# Fitting a minibinder to an exposed strand of TsaE

An exposed β-strand poses a chemical problem. Its backbone offers hydrogen bonds to almost any partner strand, so a binder must find its specificity among the surrounding side chains. On this target, the tRNA threonylcarbamoyladenosine biosynthesis protein TsaE from Verrucomicrobiota, those mix acidic, polar and hydrophobic groups.

Target sequence: MKKILTSEKETREFGAEIAGDLRPGDVLGLMGQLGAGKTHFTQGIVAALGSETAVTSPTFTLVNEYHDGRLPVFHFDFYRMDSPDEVVKIGWDEFLDEPGVVIVEWADKFPELLPDHTTWWKFSMAEDESRVLES

Starting binder: MREPDHVEIRVEPFDKRHSLVILEFFYGEVVNRSRYIIPARDTERVLDFLRRIYGSKIKKIEIEEQ

The predicted pose of the binder on its target:
Amino acid sequence: MKKILTSEKETREFGAEIAGDLRPGDVLGLMGQLGAGKTHFTQGIVAALGSETAVTSPTFTLVNEYHDGRLPVFHFDFYRMDSPDEVVKIGWDEFLDEPGVVIVEWADKFPELLPDHTTWWKFSMAEDESRVLES
Amino acid sequence: MREPDHVEIRVEPFDKRHSLVILEFFYGEVVNRSRYIIPARDTERVLDFLRRIYGSKIKKIEIEEQ
């Protein structure tokens, strides 16, 4: 599947569409360059699942847990992780075993951690600066 | 955006030089969480920053240092 998105709003709206198909145990692996829309896509999913909360952090977050929507969402960002061992130490295996959706930004940094049923999304920018999502 | 009823903060060792900070945001019976890593030497500075953001919403701070 290939989707062309022309705004942050369109990216969040497409995330909301995808959220309608998500089930407990689903894992989404997001890859692509900085600024290509991974976080806006994730925000759209989390909001569409019914979460009304945001978390403000003084630095880059490694894991956010959203339990207030219709499905738990476990949002990982591998960007600042130095090794797969660090991911395991913060509870990766336990989150994979919980009923809920796991969304991983920069997932291609440690692809060996993601299970075989992971749905991969590639984010890129076209020459006209529109965002391209491929799965 | 919905504000939490209260916030709890935990700081745990992560490795020799880093600490794991865990923020827990309480919405009635539901808890959302955020986890991130800081240099261990920055713990006091980060806690001061969090106190400025959340103020009296913070009901518990628990620090496990090595």

The third strand of this 66-residue binder pairs with the target strand running from Leu62 to Tyr66. On one side lies the target's Ser51–Thr61 loop, and on the other a helical surface bearing Glu86, Lys89 and Ile90.

All structures and outcomes here are computed, and real binding may differ. Each step mutates the incumbent, the best binder so far, and is compared with it.

## Beside the target's proline loop

Q: Does Y36F+F49R retain, exceed or fall short of the incumbent's binding?

A: It is predicted to exceed it, and becomes the incumbent. The binder's Phe36 covers target Ser57, Pro58 and Thr59 as tyrosine did, so the hydroxyl seems dispensable. In the binder's helix, Arg49 keeps the old contact with target Pro58 and adds a hydrogen bond to its backbone. That bond may help, but the mutations are not tested separately.

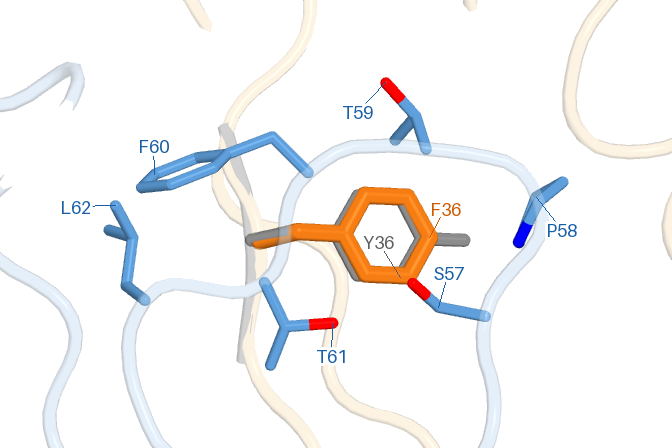
Y36F beside target Ser57 to Leu62, with the old side chain gray, the new one orange and target residues blue. The close-ups each come from a single predicted structure, whose polar contacts are dashed; a bond that most other predictions lack is treated as absent in the text.

Q: What's the verdict on F36W?

A: Neutral in the prediction, so the incumbent stays. The larger ring shifts from target Ser57–Thr59 to Phe60 and Thr61. Binder Ile37 gains a backbone hydrogen bond to target Phe60, while binder Phe25 loses target Val55. Gains and losses appear to cancel.

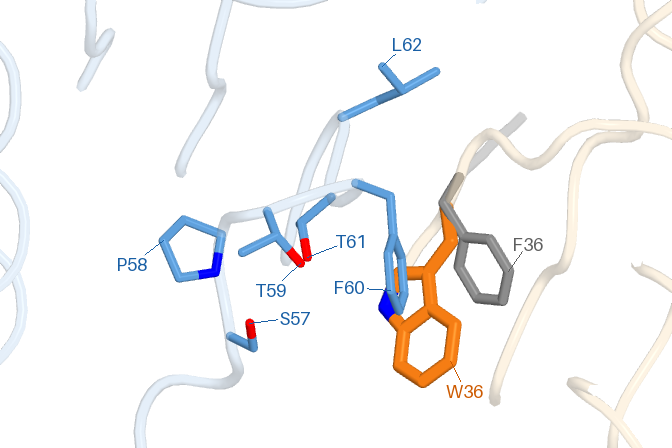
F36W with target Ser57 to Leu62.

## The binder's N-terminus and sheet

Q: Weaker or stronger: the binder with R2Y+R33Q?

A: Much weaker, by prediction, with no reliable placement on the target. Binder Arg2 bonded to target Glu52 through its backbone, and Arg33 formed a salt bridge with target Glu65. Removing positive charges near acidic residues may hurt, but neither mutation can be singled out.

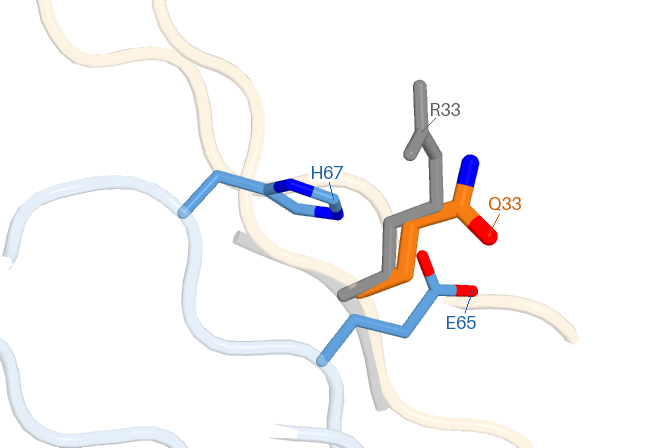
R33Q near target Glu65 and His67.

Q: How does M1F+I37A compare with the incumbent?

A: It retains the predicted binding and is not adopted. Binder Met1 lay against target Thr53 and Ala54, whereas phenylalanine only grazes Glu52. Shortening binder Ile37 gives up most of its contact with target Leu62. Both contacts may be peripheral, or a new one between binder Leu20 and target Ile90 may compensate.

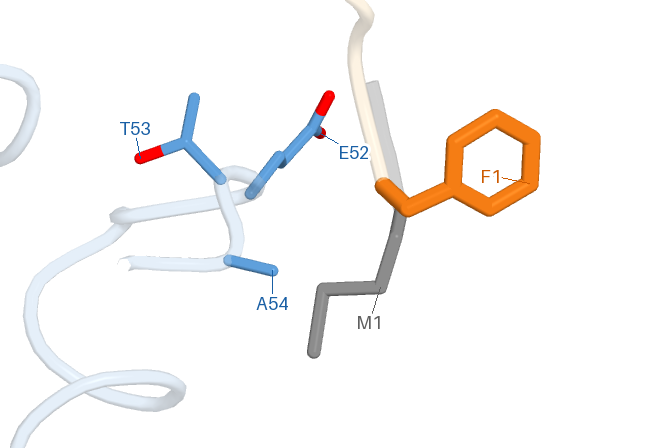
M1F beside target Glu52, Thr53 and Ala54.

Q: What's the verdict on D15K+F25I?

A: Neutral: computed binding is about the same, and the incumbent stands. On the binder's first strand, Lys15 replaces a like-charge encounter with target Glu86 by salt bridges to Asp82 and Glu86. On the second, Ile25 still meets target Val55. The better charge match brings no net gain, perhaps because binder Phe14 loses its backbone hydrogen bond to target Lys89.

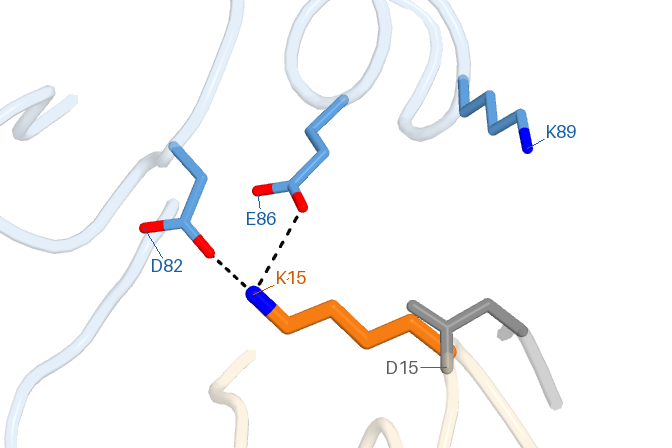
D15K with target Asp82, Glu86 and Lys89.

## The paired strands

Q: Does R33L+S34G make binding weaker or stronger?

A: Far weaker, as modelled. Binder Leu33 keeps the backbone pairing with target Glu65 but cannot form a salt bridge. Gly34 loses serine's hydrogen bond to target Asn64, and glycine's flexibility generally suits strands poorly. Either change could contribute.

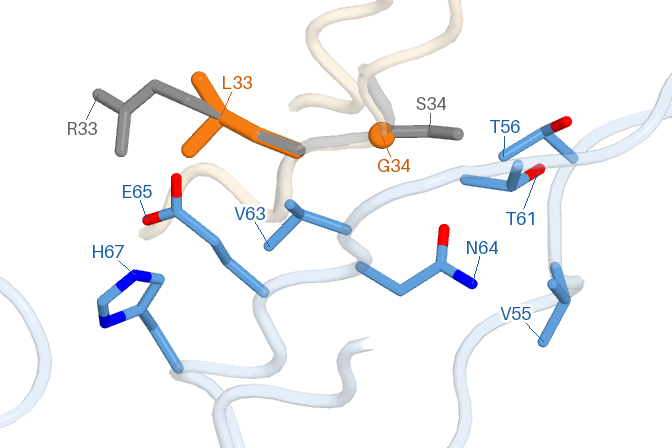
R33L+S34G facing target Val63, Asn64 and Glu65.

Q: Does R33L+S34D match, surpass or trail the incumbent?

A: It is expected to trail far behind, and its position on the target is uncertain. The mutations remove the binder's positive partner for target Glu65 and put a negative charge where Ser34 met target Asn64. Repulsion, or the cost of burying aspartate, may be involved.

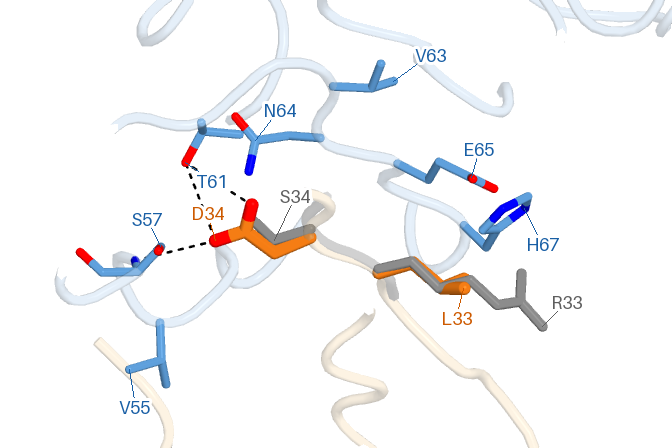
R33L+S34D near target Thr61, Asn64, Glu65 and His67.

Q: What's the verdict on S34R+I53L?

A: Unfavourable, with weaker predicted binding. Binder Arg34 still hydrogen-bonds to target Asn64 and also reaches the Thr56 backbone. However, Leu53 in the binder's helix loses isoleucine's contact with target Pro58, and binder Phe25 leaves target Val55. The extra hydrogen bonding may not repay the lost hydrophobic contact.

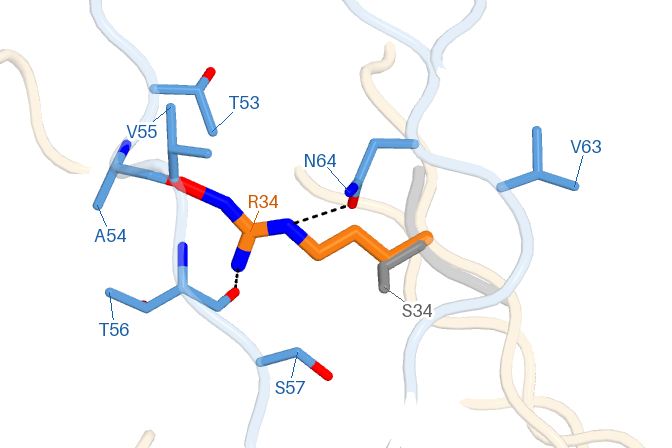
S34R between target Thr53–Ser57 and Asn64.

Q: Weaker or stronger: the binder with S34A+R35Y?

A: Stronger in the prediction, and both mutations carry forward. Binder Tyr35 preserves the backbone bonds to target Leu62 and Val63 and trades arginine's salt bridge with Glu65 for a hydrogen bond. Its ring also lies against target Val63, Ile90 and Phe95, a hydrophobic patch that plausibly drives the gain. Binder Ala34 gives up the bond to target Asn64 and makes only light contact.

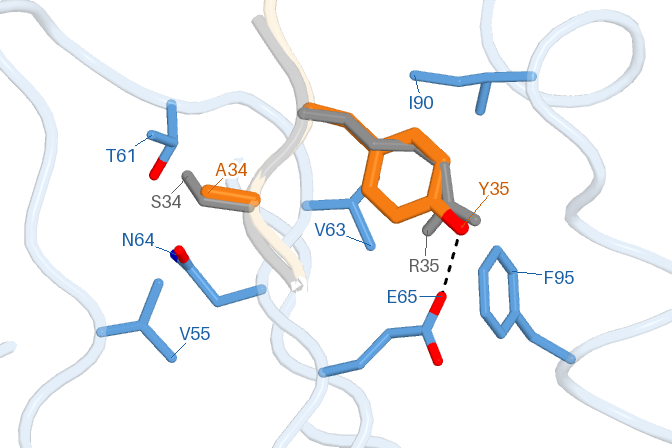
S34A+R35Y with target Val63, Asn64, Glu65, Ile90 and Phe95.

## Around the target's acidic residues

Q: Does H18R retain, exceed or fall short of the incumbent's binding?

A: It exceeds it in the model and takes over as incumbent. His18, on the binder's second strand, had no consistent contact with the target. Arginine, longer and reliably positive, forms salt bridges with target Asp82 and Glu86. With no other mutation present, these are the likely reason.

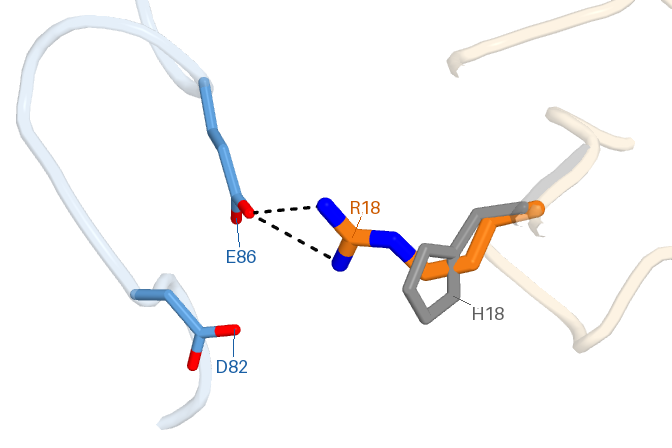
H18R with target Asp82 and Glu86.

Q: What's the verdict on R33Y+Y35L?

A: Unfavourable: computed binding weakens. Binder Tyr33 exchanges the salt bridge with target Glu65 for ring contact with Glu65 and His67. Leu35 keeps its backbone bonds but loses tyrosine's hydrogen bond to target Glu65 and its reach to Val63, Ile90 and Phe95. Uncovering that patch is a plausible cost.

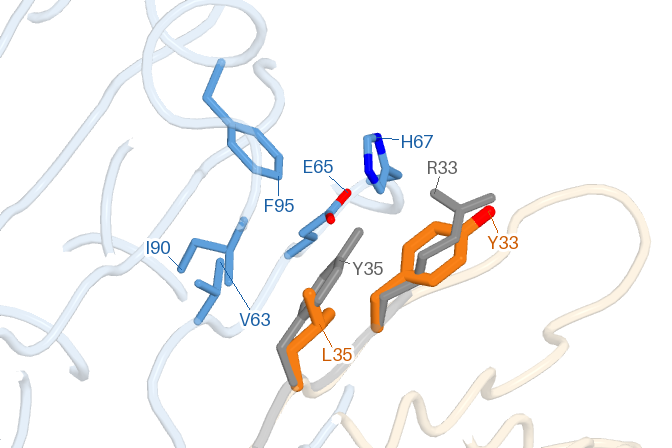
R33Y+Y35L with target Val63, Glu65, His67, Ile90 and Phe95.

Q: Is binding weaker or stronger with Y27N+R33Y?

A: Stronger, by prediction, giving a new incumbent. Asn27, on the binder's second strand, keeps contact with target Thr53 and adds a hydrogen bond to it. Binder Tyr33 again rests against target Glu65 and His67, so the old salt bridge is not essential. This points to Y35L as the previous step's liability, although Y27N may contribute here.

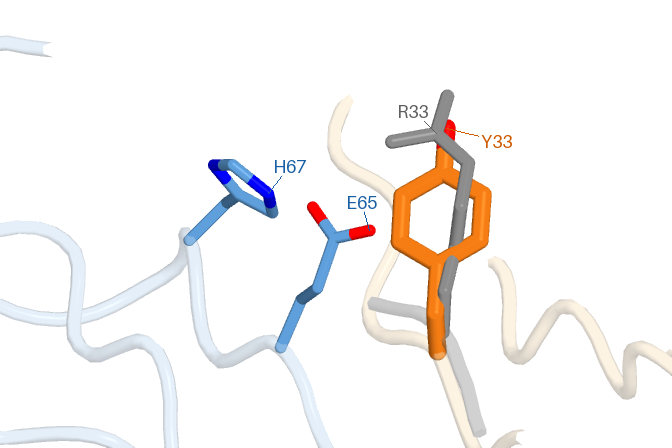
R33Y against target Glu65 and His67.

## Across the binder's sheet and helix

Q: How does F14A+A34I measure up to the incumbent?

A: It falls far short in the prediction, with no dependable binding arrangement. Alanine removes the binder ring that lay against target Glu86 and Lys89. Branched Ile34 may crowd the space by target Val55, Thr61 and Asn64. Their separate effects are unknown.

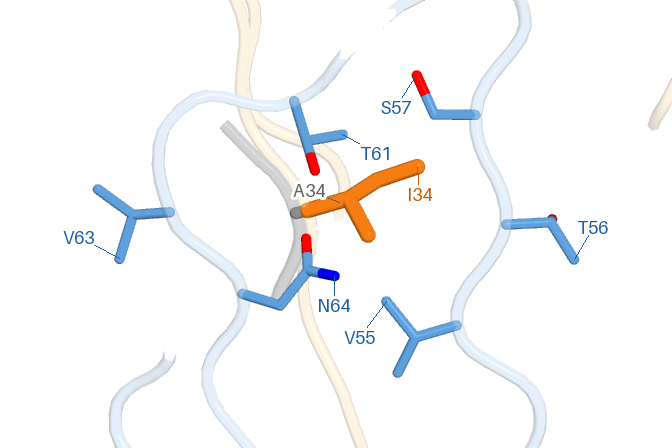
A34I laid onto the incumbent's pose, near target Val55, Thr61, Val63 and Asn64.

Q: What's the verdict on M1I+L23M?

A: Strongly unfavourable for predicted binding. Binder Ile1 meets target Ala54 as methionine did, and Met23 on the second strand turns a glancing contact into a closer one with target Ser57. Contacts shift around binder Phe25, Asn27, Val30 and Val31, but these changes do not readily explain so large a drop.

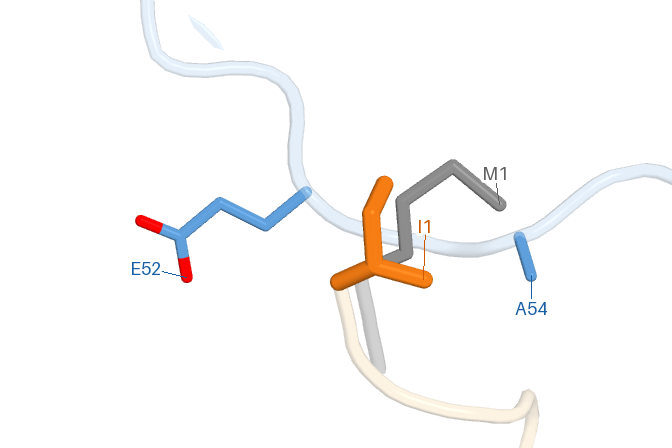
M1I beside target Glu52 and Ala54.

Q: Weaker or stronger: the binder with Y33L+F36H?

A: Much weaker, as computed. Binder Leu33 stays paired with target Glu65 but loses His67. Binder His36 hydrogen-bonds to target Ser57 and touches Thr59 and Thr61, leaving Pro58. Tryptophan also left Pro58 without a net penalty, so that loss alone is an unlikely explanation. Histidine's polarity or Leu33 may matter more.

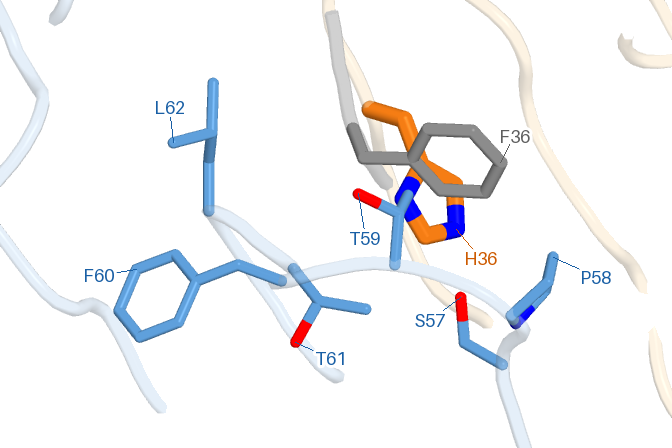
F36H with target Ser57 to Leu62.

Q: Does Y33E+Y54H keep, raise or lower the incumbent's binding?

A: It lowers predicted binding sharply and leaves the placement unresolved. Binder Glu33 would face a like charge in target Glu65. In the binder's helix, the shorter His54 may be unable to reproduce tyrosine's hydrogen bonds to target Thr56.

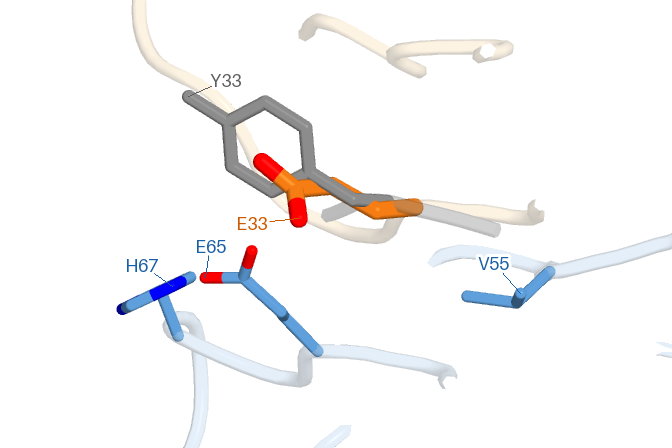
Y33E laid onto the incumbent's pose, near target Val55, Glu65 and His67.

Q: What's the verdict on A34L+Y54W?

A: Very unfavourable in the model, which cannot place the binder with confidence. Leu34 adds hydrophobic bulk where alanine just brushed target Val55, Thr56 and Asn64. Binder Trp54 is larger than tyrosine and lacks its hydroxyl for bonding to target Thr56. Either could disturb the fit.

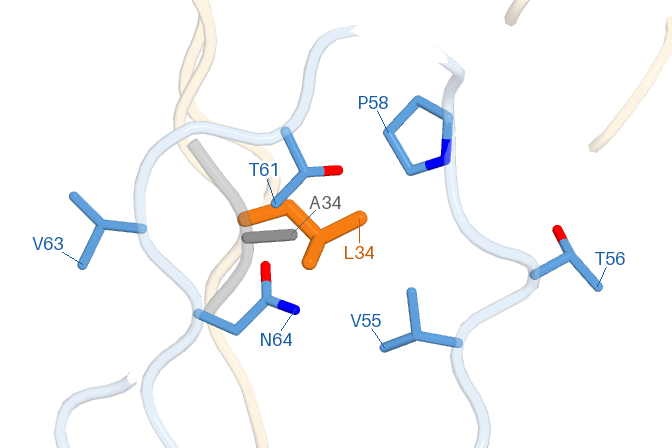
A34L near target Val55, Thr56, Thr61 and Asn64.

Q: Is the F25W binder weaker or stronger?

A: Far weaker, by prediction, and without a trustworthy orientation. Binder Phe25 sat against target Val55 and Thr56. Isoleucine was tolerated here earlier, alongside D15K, so the site seems to accept a moderate hydrophobic group but lack room for tryptophan.

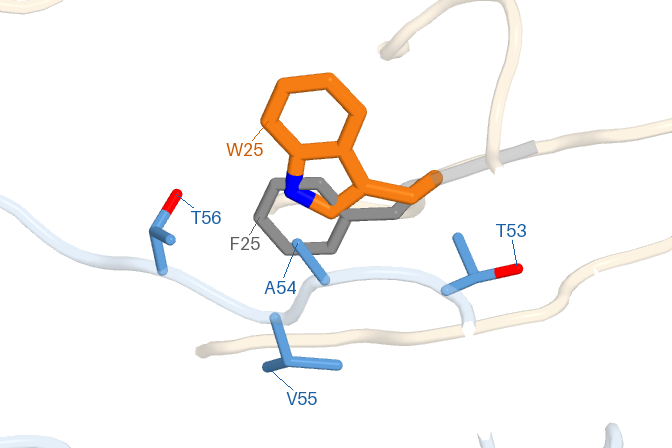
F25W laid onto the incumbent's pose, beside target Thr53 to Thr56.

Q: Does Y35F+L50K retain, exceed or fall short of the incumbent's binding?

A: It is expected to fall far short, with no convincing complex. Binder Phe35 lacks the hydroxyl that bonded to target Glu65. Lys50 puts a charge in the binder's helix where leucine met target Pro58. The pairing leaves the hydroxyl's own importance unsettled.

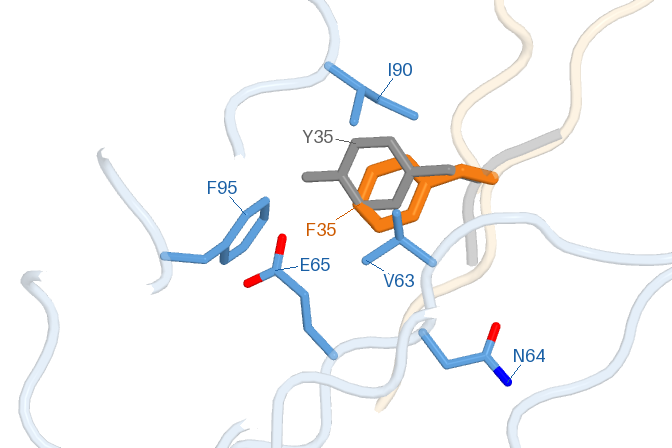
Y35F laid onto the incumbent's pose, with target Val63, Glu65, Ile90 and Phe95.

## What the TsaE surface asks of a binder

The best design overall carries H18R+Y27N+R33Y+S34A+R35Y+Y36F+F49R. Its interface is confidently modelled, and its predicted binding is far better than the starting binder's.

Final binder: MREPDHVEIRVEPFDKRRSLVILEFFNGEVVNYAYFIIPARDTERVLDRLRRIYGSKIKKIEIEEQ

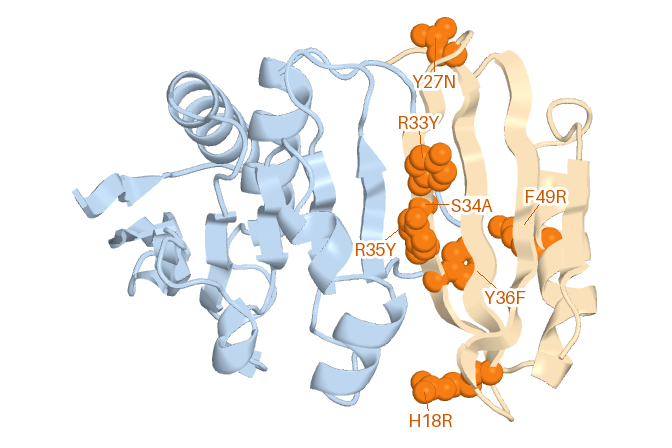
The final complex, with the target pale blue, the binder pale orange and side chains that differ from the start as orange spheres.

The predictions favour a binder strand whose backbone pairs with target Leu62, Val63 and Glu65. Along it, they favour Tyr33 against target Glu65 and His67, a small Ala34, and Tyr35 reaching target Val63 and Ile90 while hydrogen-bonding to Glu65. The clearest single gain comes from binder Arg18 facing target Asp82 and Glu86. Nearby, binder Phe14 and Leu20 cover the target's helical surface.

At the target's loop, the favoured design surrounds Pro58 with binder Phe36, Arg49, Leu50 and Ile53. It offers a moderate hydrophobic side chain at binder position 25 for target Val55, and hydrogen bonds from binder Asn27 and Tyr54 to target Thr53 and Thr56.

The predictions argue most directly against tryptophan at binder position 25. On the weaker evidence of paired mutations, they also disfavour leucine, glutamine or glutamate at 33, glycine, aspartate or bulky residues at 34, and replacing Tyr35 or Tyr54. Added hydrogen bonds or salt bridges do not guarantee a predicted gain, especially when existing contacts are lost in exchange.